The target was GTP cyclohydrolase from Pseudomonadota.

Target sequence: MSKTLYLVDLSYIRPLSDVDMYRDQHIEFLNEFYGQGNFICSGPKSPRTGGVILAQAPSKEALLKILEKDPFHQEKIAQYQITEFTPAMFSDSFKNVMA

Starting minibinder sequence: MSLLERLAEQIGRETRAQLRVEVKKVLAENAGKSAAERRRLVNEVQRRIFRKAIEAMDEIKAAAGGGGEELERAFAREMKLVRAELRRLKALIR

Computed backbone of the complex, before any changes:
């Protein structure tokens, strides 16, 4: 079975002070979808211009509905670019991370 | 302290005062609900109040022809105090 992954690239479009106002609610959003198995890992970019989420979902449309629940989306803190890919190669340890 | 910095500090004080009033009101009106439901309602209050603070700050920046580094620093300082106040208020949910 092939698995489809999504690389979600968040770019901040507001100052970091605005980002920090919603950061805790953004983390609550992330934790919900980690708990549901959609998010594999995530973190801030270096330098801190945004973040990255590695995600899985039944479709891109399902992922977009998930991302609409992100406070960073709802409050126009960040813009998203989504890259869909099917992993062709991965480490043995990574095999168990994919749902 | 510049006029713009004083305005940013006023926004911070007003935001903290509004949080205290609105969060305590929501908690009192919903005392019979679960902690999870009360947290969700407090999060909704937080988002509305924070949006107003950001909009007010945007108006100051527009009136000044751009924010400048010192104004952004003053706003960041005030919003740190706002977040600290909110954490204290959220501790009341339990």
């Amino acid at each position: 079975m092939s698995k489809t992954l999504y690389l979600v690239d968040l770019s901040y479009i507001r100052p970091l002070s605005d980002v920090d106002m919603y950061r805790d609610q953004h983390i609550e959003f992330l934790n919900e979808f980690y708990g549901q198995g959609n998010f594999i890992c995530s973190g801030p970019k270096s330098p801190r211009t945004g973040g990255v989420i590695l995600a899985q979902a039944p479709s891109k449309e399902a992922l977009l509905k998930i991302l609409e629940k992100d406070p960073f989306h709802q409050e126009k803190i960040a813009q998203y670019q989504i890259t869909e890919f099917t992993p062709a190669m991965f480490s043995d340890s990574f095999k168990n991370v994919m749902a | 302290m510049s006029l713009l910095e004083r305005l940013a500090e006023q926004i911070g004080r007003e935001t903290r005062a509004q949080l205290r009033v609105e969060v305590k009101k929501v908690l009192a009106e919903n005392a019979g609900k679960s902690a999870a439901e009360r947290r969700r309602l407090v999060n909704e209050v937080q988002r509305r109040i924070f949006r107003k603070a950001i909009e007010a700050m945007d108006e100051i920046k527009a009136a000044a022809g751009g924010g400048g580094e010192e104004l952004e620093r003053a706003f960041a300082r005030e919003m740190k105090l706002v977040r600290a106040e909110l954490r204290r208020l959220k501790a009341l949910i339990r």

Every structure and binding outcome described here was computed, not measured.

## Round 1: K80R

K80R left predicted binding essentially where it was. Neither lysine nor arginine at this helix 3 position made lasting contact with the target, and the starting design remained the reference, the best design so far.

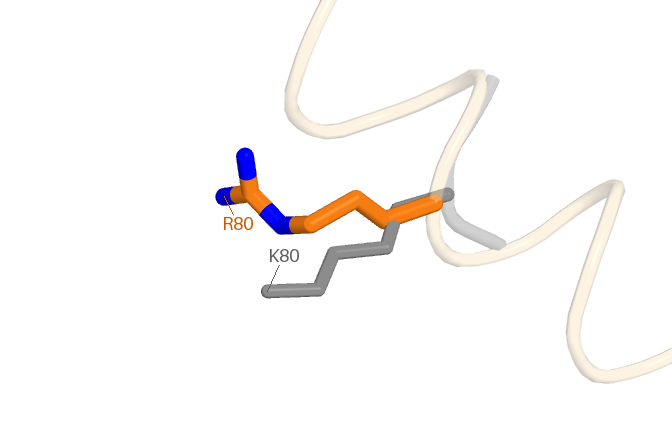
K80R, with the old side chain gray and the new one orange; target residues, otherwise blue, are too distant to appear. The close-ups each come from a single predicted structure, whose polar contacts are dashed; the text goes by what most predictions agree on, which may be fewer bonds.

## Round 2: M57R and E72Q

With M57R and E72Q, binding was expected to be better. On helix 2, Met57 had made no steady contact, whereas Arg57 formed a salt bridge with target Asp18, despite the nearby positive charge of target Arg14. On helix 3, Glu72 had only grazed target Pro15 and Ser17; Gln72 packed against the first and hydrogen-bonded to the second. Either mutation could have contributed, and both entered the reference.

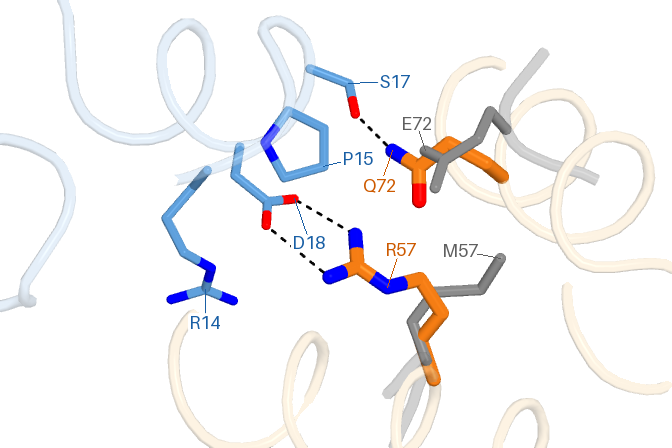
M57R and E72Q with target Arg14, Pro15, Ser17 and Asp18.

## Round 3: I54M and R57M

For I54M with R57M, the prediction was a loss of affinity. Met54 on helix 2 kept the isoleucine's contacts with target Asp18 and Met21 and added Tyr22, but Met57 gave up the salt bridge to Asp18. The missing bridge was a plausible cause, although the mutations were not separated. Neither was kept.

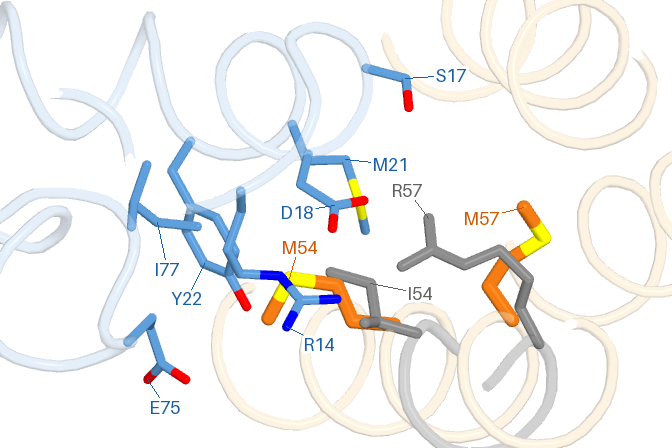
I54M and R57M with target residues including Arg14, Asp18, Met21 and Tyr22.

## Round 4: R47T

R47T pushed predicted binding downward. Arg47 on helix 2 had lain against target Tyr22 and Glu75 while hydrogen-bonding to Gln25. Threonine preserved only the hydrogen bond, probably because it was too short to span that surface. Arg47 stayed.

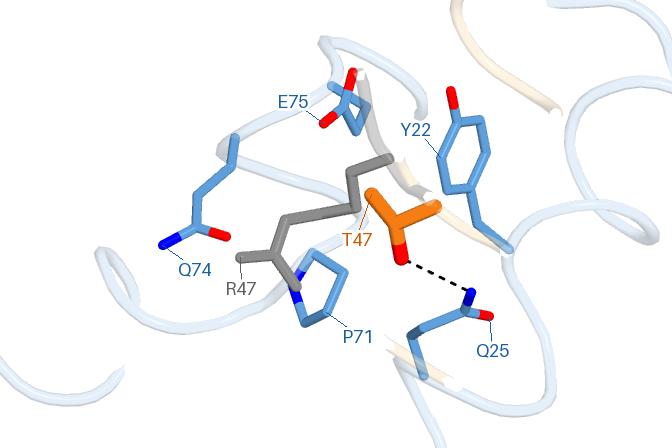
R47T with target Tyr22, Gln25, Pro71, Gln74 and Glu75.

## Round 5: N43R

With N43R, binding was expected to be poorer. Asn43 on helix 2 had packed against target Gln25 and made hydrogen bonds with it and Glu28. Arginine formed a salt bridge with Glu28 but let go of Gln25, and binder Arg47 lost its packing against target Tyr22. The new charge pair apparently did not repay these losses, and Asn43 was retained.

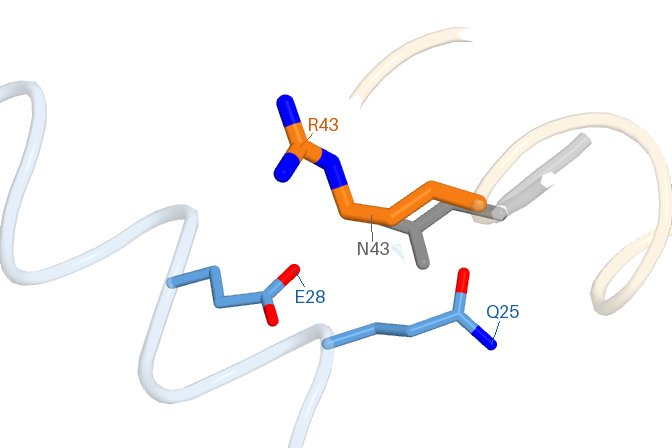
N43R with target Gln25 and Glu28.

## Round 6: F50L

The predicted outcome of F50L was a loss of affinity. Both side chains at this helix 2 position rested against target Met21 and Tyr22, and the variant even added a salt bridge from binder Lys90 to target Glu28. The contacts did not explain the decline, and the reference was unchanged.

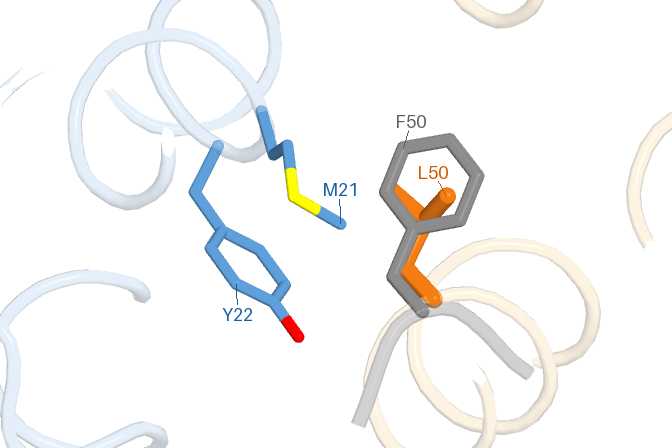
F50L with target Met21 and Tyr22.

## Round 7: F50V

F50V moved predicted binding upward and was carried forward. Valine still met target Met21 and Tyr22, but the surrounding packing shifted: binder Val82 came against Met21, while binder Ile54 and Phe75 left it. Since leucine had fared worse than phenylalanine, smaller size alone was no explanation. The compact, β-branched shape of valine may have let the two helices settle more favorably around Met21.

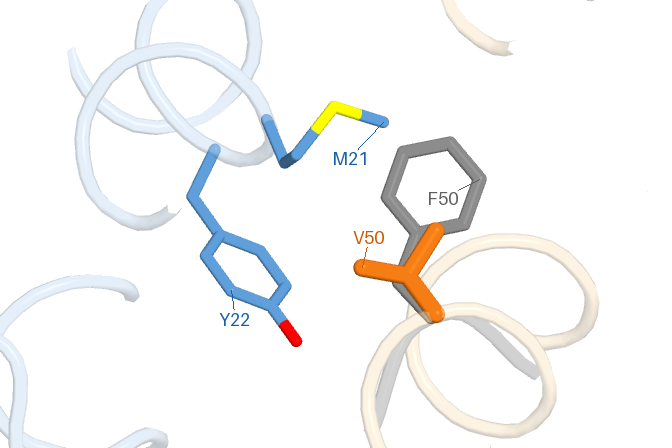
F50V with target Met21 and Tyr22.

## Round 8: Q46E

With Q46E, binding was expected to be comparable. Gln46 on helix 2 had hydrogen-bonded to target Gln25 and the backbone of Met21. Glutamate, lacking an amide donor, lost the backbone bond but kept the bond to Gln25 and added packing there. The exchange appeared roughly even, and Gln46 stayed.

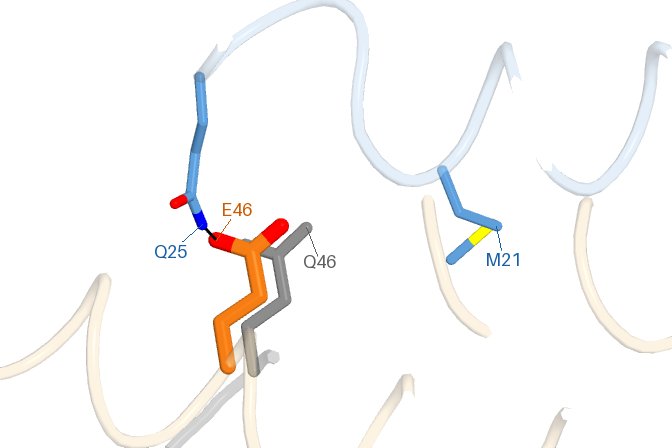
Q46E with target Met21 and Gln25.

## Round 9: Q72E

For Q72E, the prediction was essentially no change in affinity. Glutamate lost the hydrogen bond to target Ser17 and only brushed Pro15, so these contacts seemed to matter little. This pointed to M57R as the likelier source of the gain in round 2, although position 50 had changed in between. The reference kept Gln72.

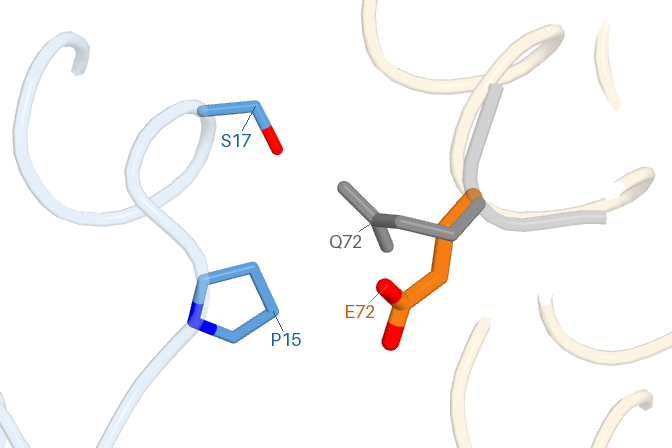
Q72E with target Pro15 and Ser17.

## Round 10: V82Y

V82Y lowered predicted binding. Tyrosine on helix 3 touched target Met21 as valine had, and binder Lys90 gained a salt bridge to target Asp24, but binder Gln46 lost its bond to the Met21 backbone. The bulky ring may have disturbed the fit around that methionine. Val82 was retained.

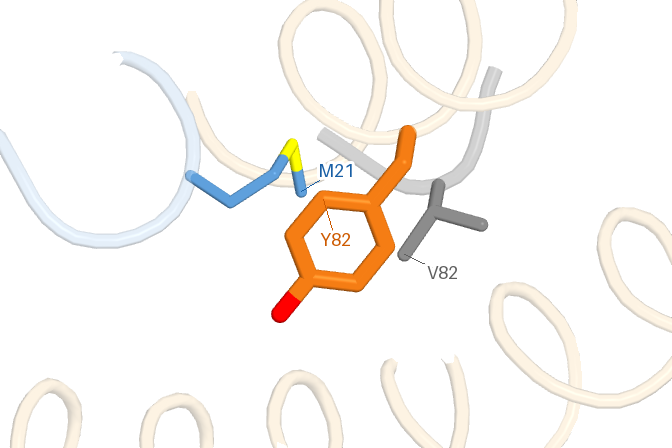
V82Y with target Met21.

## Round 11: R47K

With R47K, binding was expected to be poorer. In the reference, Arg47 packed against target Tyr22, hydrogen-bonded to Gln74 and formed a salt bridge with Glu75. Lysine lay against Tyr22 and Gln25 but made neither polar interaction. Together with the threonine result, this suggested a need for the reach and multiple donors of arginine, beyond positive charge alone. Arg47 stayed.

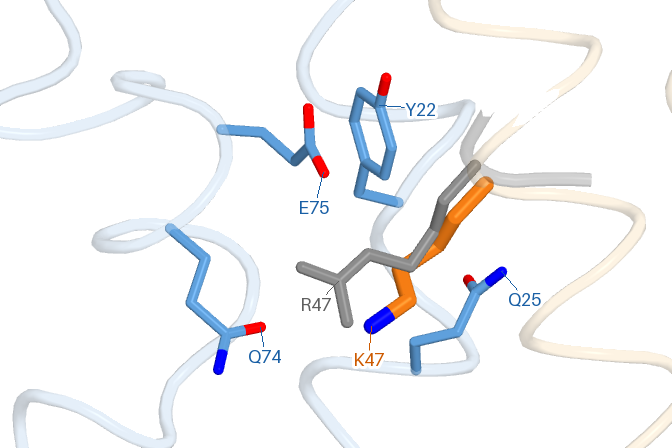
R47K with target Tyr22, Gln25, Gln74 and Glu75.

## Round 12: V50M

The predicted outcome of V50M was a large loss of affinity. Methionine contacted target Met21 and Tyr22, like every residue tried here, so the contacts alone gave no explanation. A long, flexible chain may have fitted poorly where the short, rigid valine sat well. The reference kept Val50.

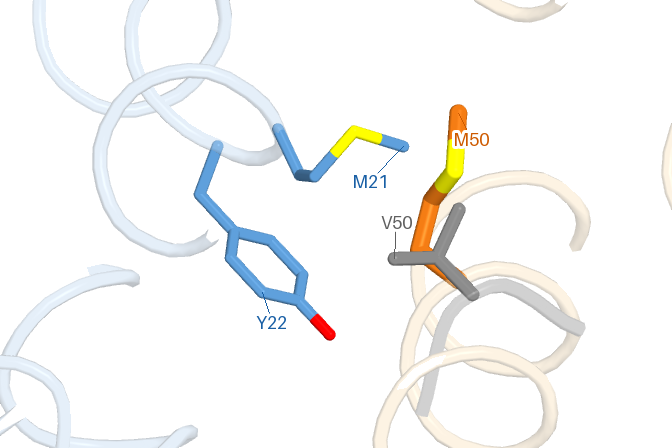
V50M with target Met21 and Tyr22.

## Round 13: N43R and L86R

Together, N43R and L86R drove predicted binding sharply downward. Arg43 again traded contact with target Gln25 for a salt bridge to Glu28. On helix 3, Leu86 had scarcely reached target Met21, whereas Arg86 packed against it and bonded to its backbone, and binder Gln46 lost both its hydrogen bonds. N43R alone had cost less in an earlier reference, so Arg86 may have added harm by displacing Gln46. Neither mutation was kept.

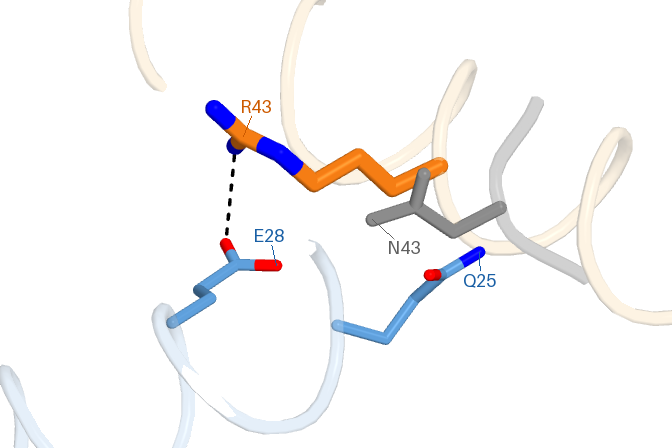
N43R with target Gln25 and Glu28.

## Round 14: R83L

With R83L, binding was expected to be better. Leucine on helix 3 rested against target Asp20 and Met21, just as arginine had, so no new contact accounted for the gain. Arginine had formed no salt bridge with Asp20, and a nonpolar side chain may simply have been a better neighbor for the methionine. Leu83 joined the reference.

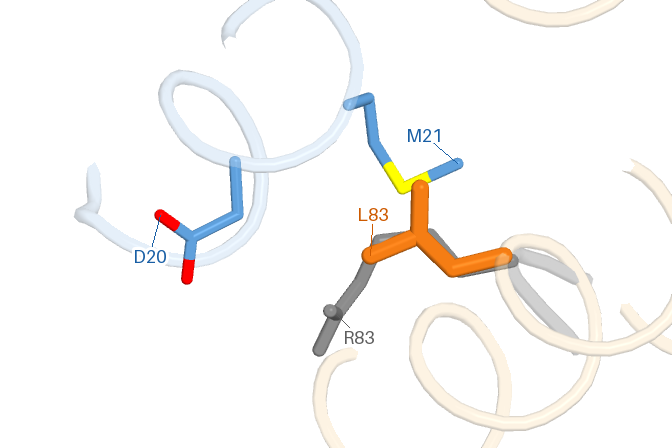
R83L with target Asp20 and Met21.

## Round 15: I54V and A76L

For I54V with A76L, the prediction was a large loss of affinity. Ile54 had packed against target Asp18 and Tyr22, while the shorter valine only skimmed Arg14 and Asp18. On helix 3, Leu76 pressed against target Ser17, which alanine had hardly touched. Binder Asn43 and Gln46 also lost hydrogen bonds to target Gln25. Lost packing, added bulk or both could have shifted the binder, and the pair was dropped.

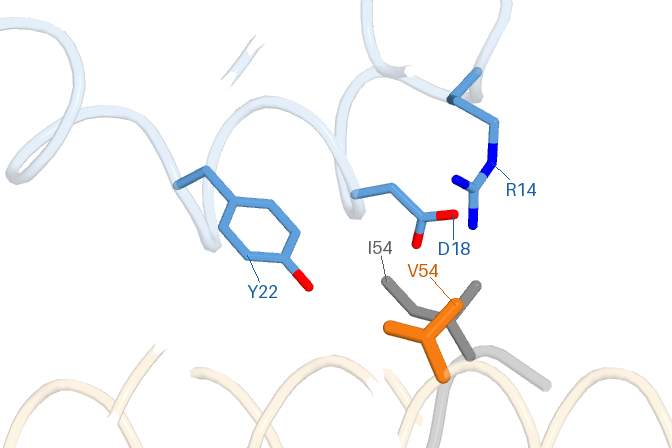
I54V with target Arg14, Asp18 and Tyr22.

## Round 16: Q46R and Q72E

Q46R and Q72E sent predicted binding steeply downward. Arg46 kept the bond to the target's Met21 backbone but exchanged the Gln25 hydrogen bond for a salt bridge with Asp24, and Glu72 lost the bond to target Ser17. Backbone hydrogen bonds linking binder Asn43 and Arg51 to the target also disappeared. Because Q72E alone had been tolerated earlier, Arg46 was the likelier cause. The reference stood.

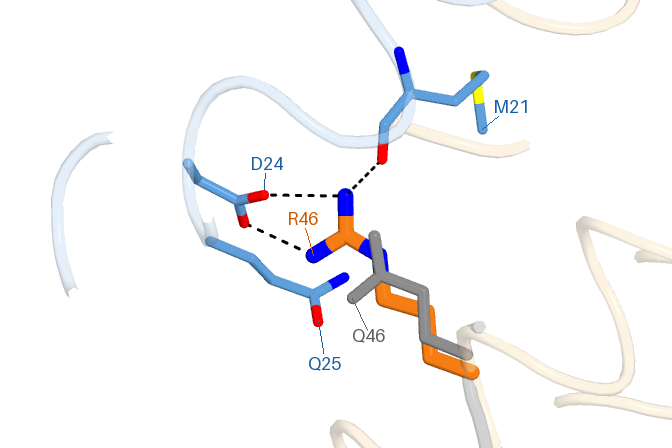
Q46R with target Met21, Asp24 and Gln25.

## Round 17: R51H and I54H

With R51H and I54H, binding was expected to be poorer. Arg51 on helix 2 had made a backbone hydrogen bond with target Tyr22 and a salt bridge with Glu75; His51 held no stable contact. His54 replaced the isoleucine's packing with a hydrogen bond to target Asp18. Either change could have been costly, and neither was kept.

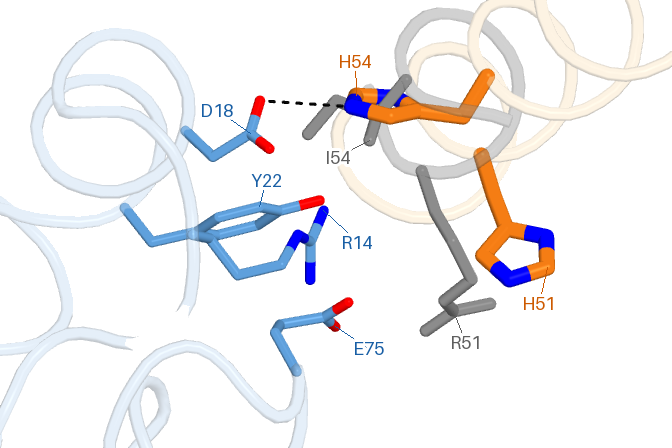
R51H and I54H with target Arg14, Asp18, Tyr22 and Glu75.

## Round 18: R51L

The predicted outcome of R51L was a loss of affinity. Leucine only grazed target Tyr22 and Glu75, forfeiting the hydrogen bond and salt bridge, while binder Arg47 lost its bond to target Gln74 and binder Ile54 its packing against Tyr22. Arg51 thus appeared to matter in its own right, and it stayed.

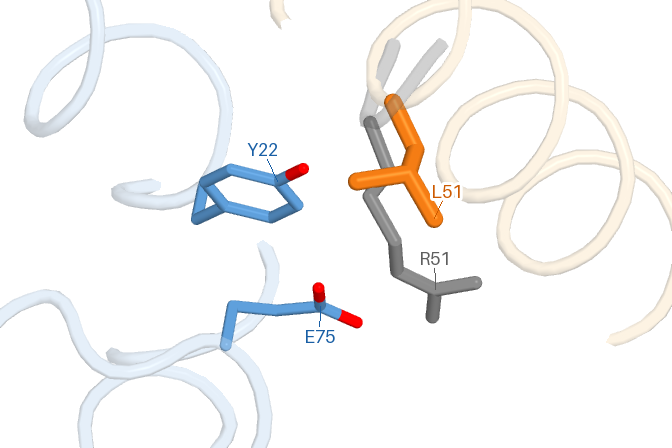
R51L with target Tyr22 and Glu75.

## What the target favored

The best design came from round 14 and carried F50V, M57R, E72Q and R83L. It was predicted to bind far better than the start, with a confidently modelled interface.

Final sequence: MSLLERLAEQIGRETRAQLRVEVKKVLAENAGKSAAERRRLVNEVQRRIVRKAIEARDEIKAAAGGGGEELQRAFAREMKLVLAELRRLKALIR

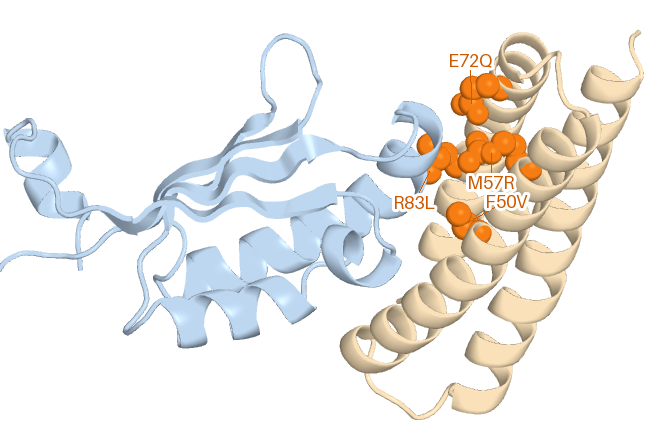
The final complex, with the target pale blue, the binder pale orange and side chains that differ from the start as orange spheres.

The predictions favored a compact nonpolar center against target Met21 and Tyr22, with valine at binder positions 50 and 82 and leucine at 83. Binder Ile54 and Met79 completed this patch, although the former was changed only in pairs and the latter never.

Around that center, they favored binder Asn43 facing target Gln25 and Glu28, Arg47 and Arg51 reaching toward target Tyr22 and Glu75, and probably Arg57 paired with target Asp18. Glutamine and glutamate served about equally at binder positions 46 and 72.

The predictions disfavored leucine or methionine at binder position 50, tyrosine at 82, and the replacements tried for Arg47 and Arg51. They also disfavored arginine at 43 and probably at 46, where a new salt bridge came at the expense of existing contacts with target Gln25.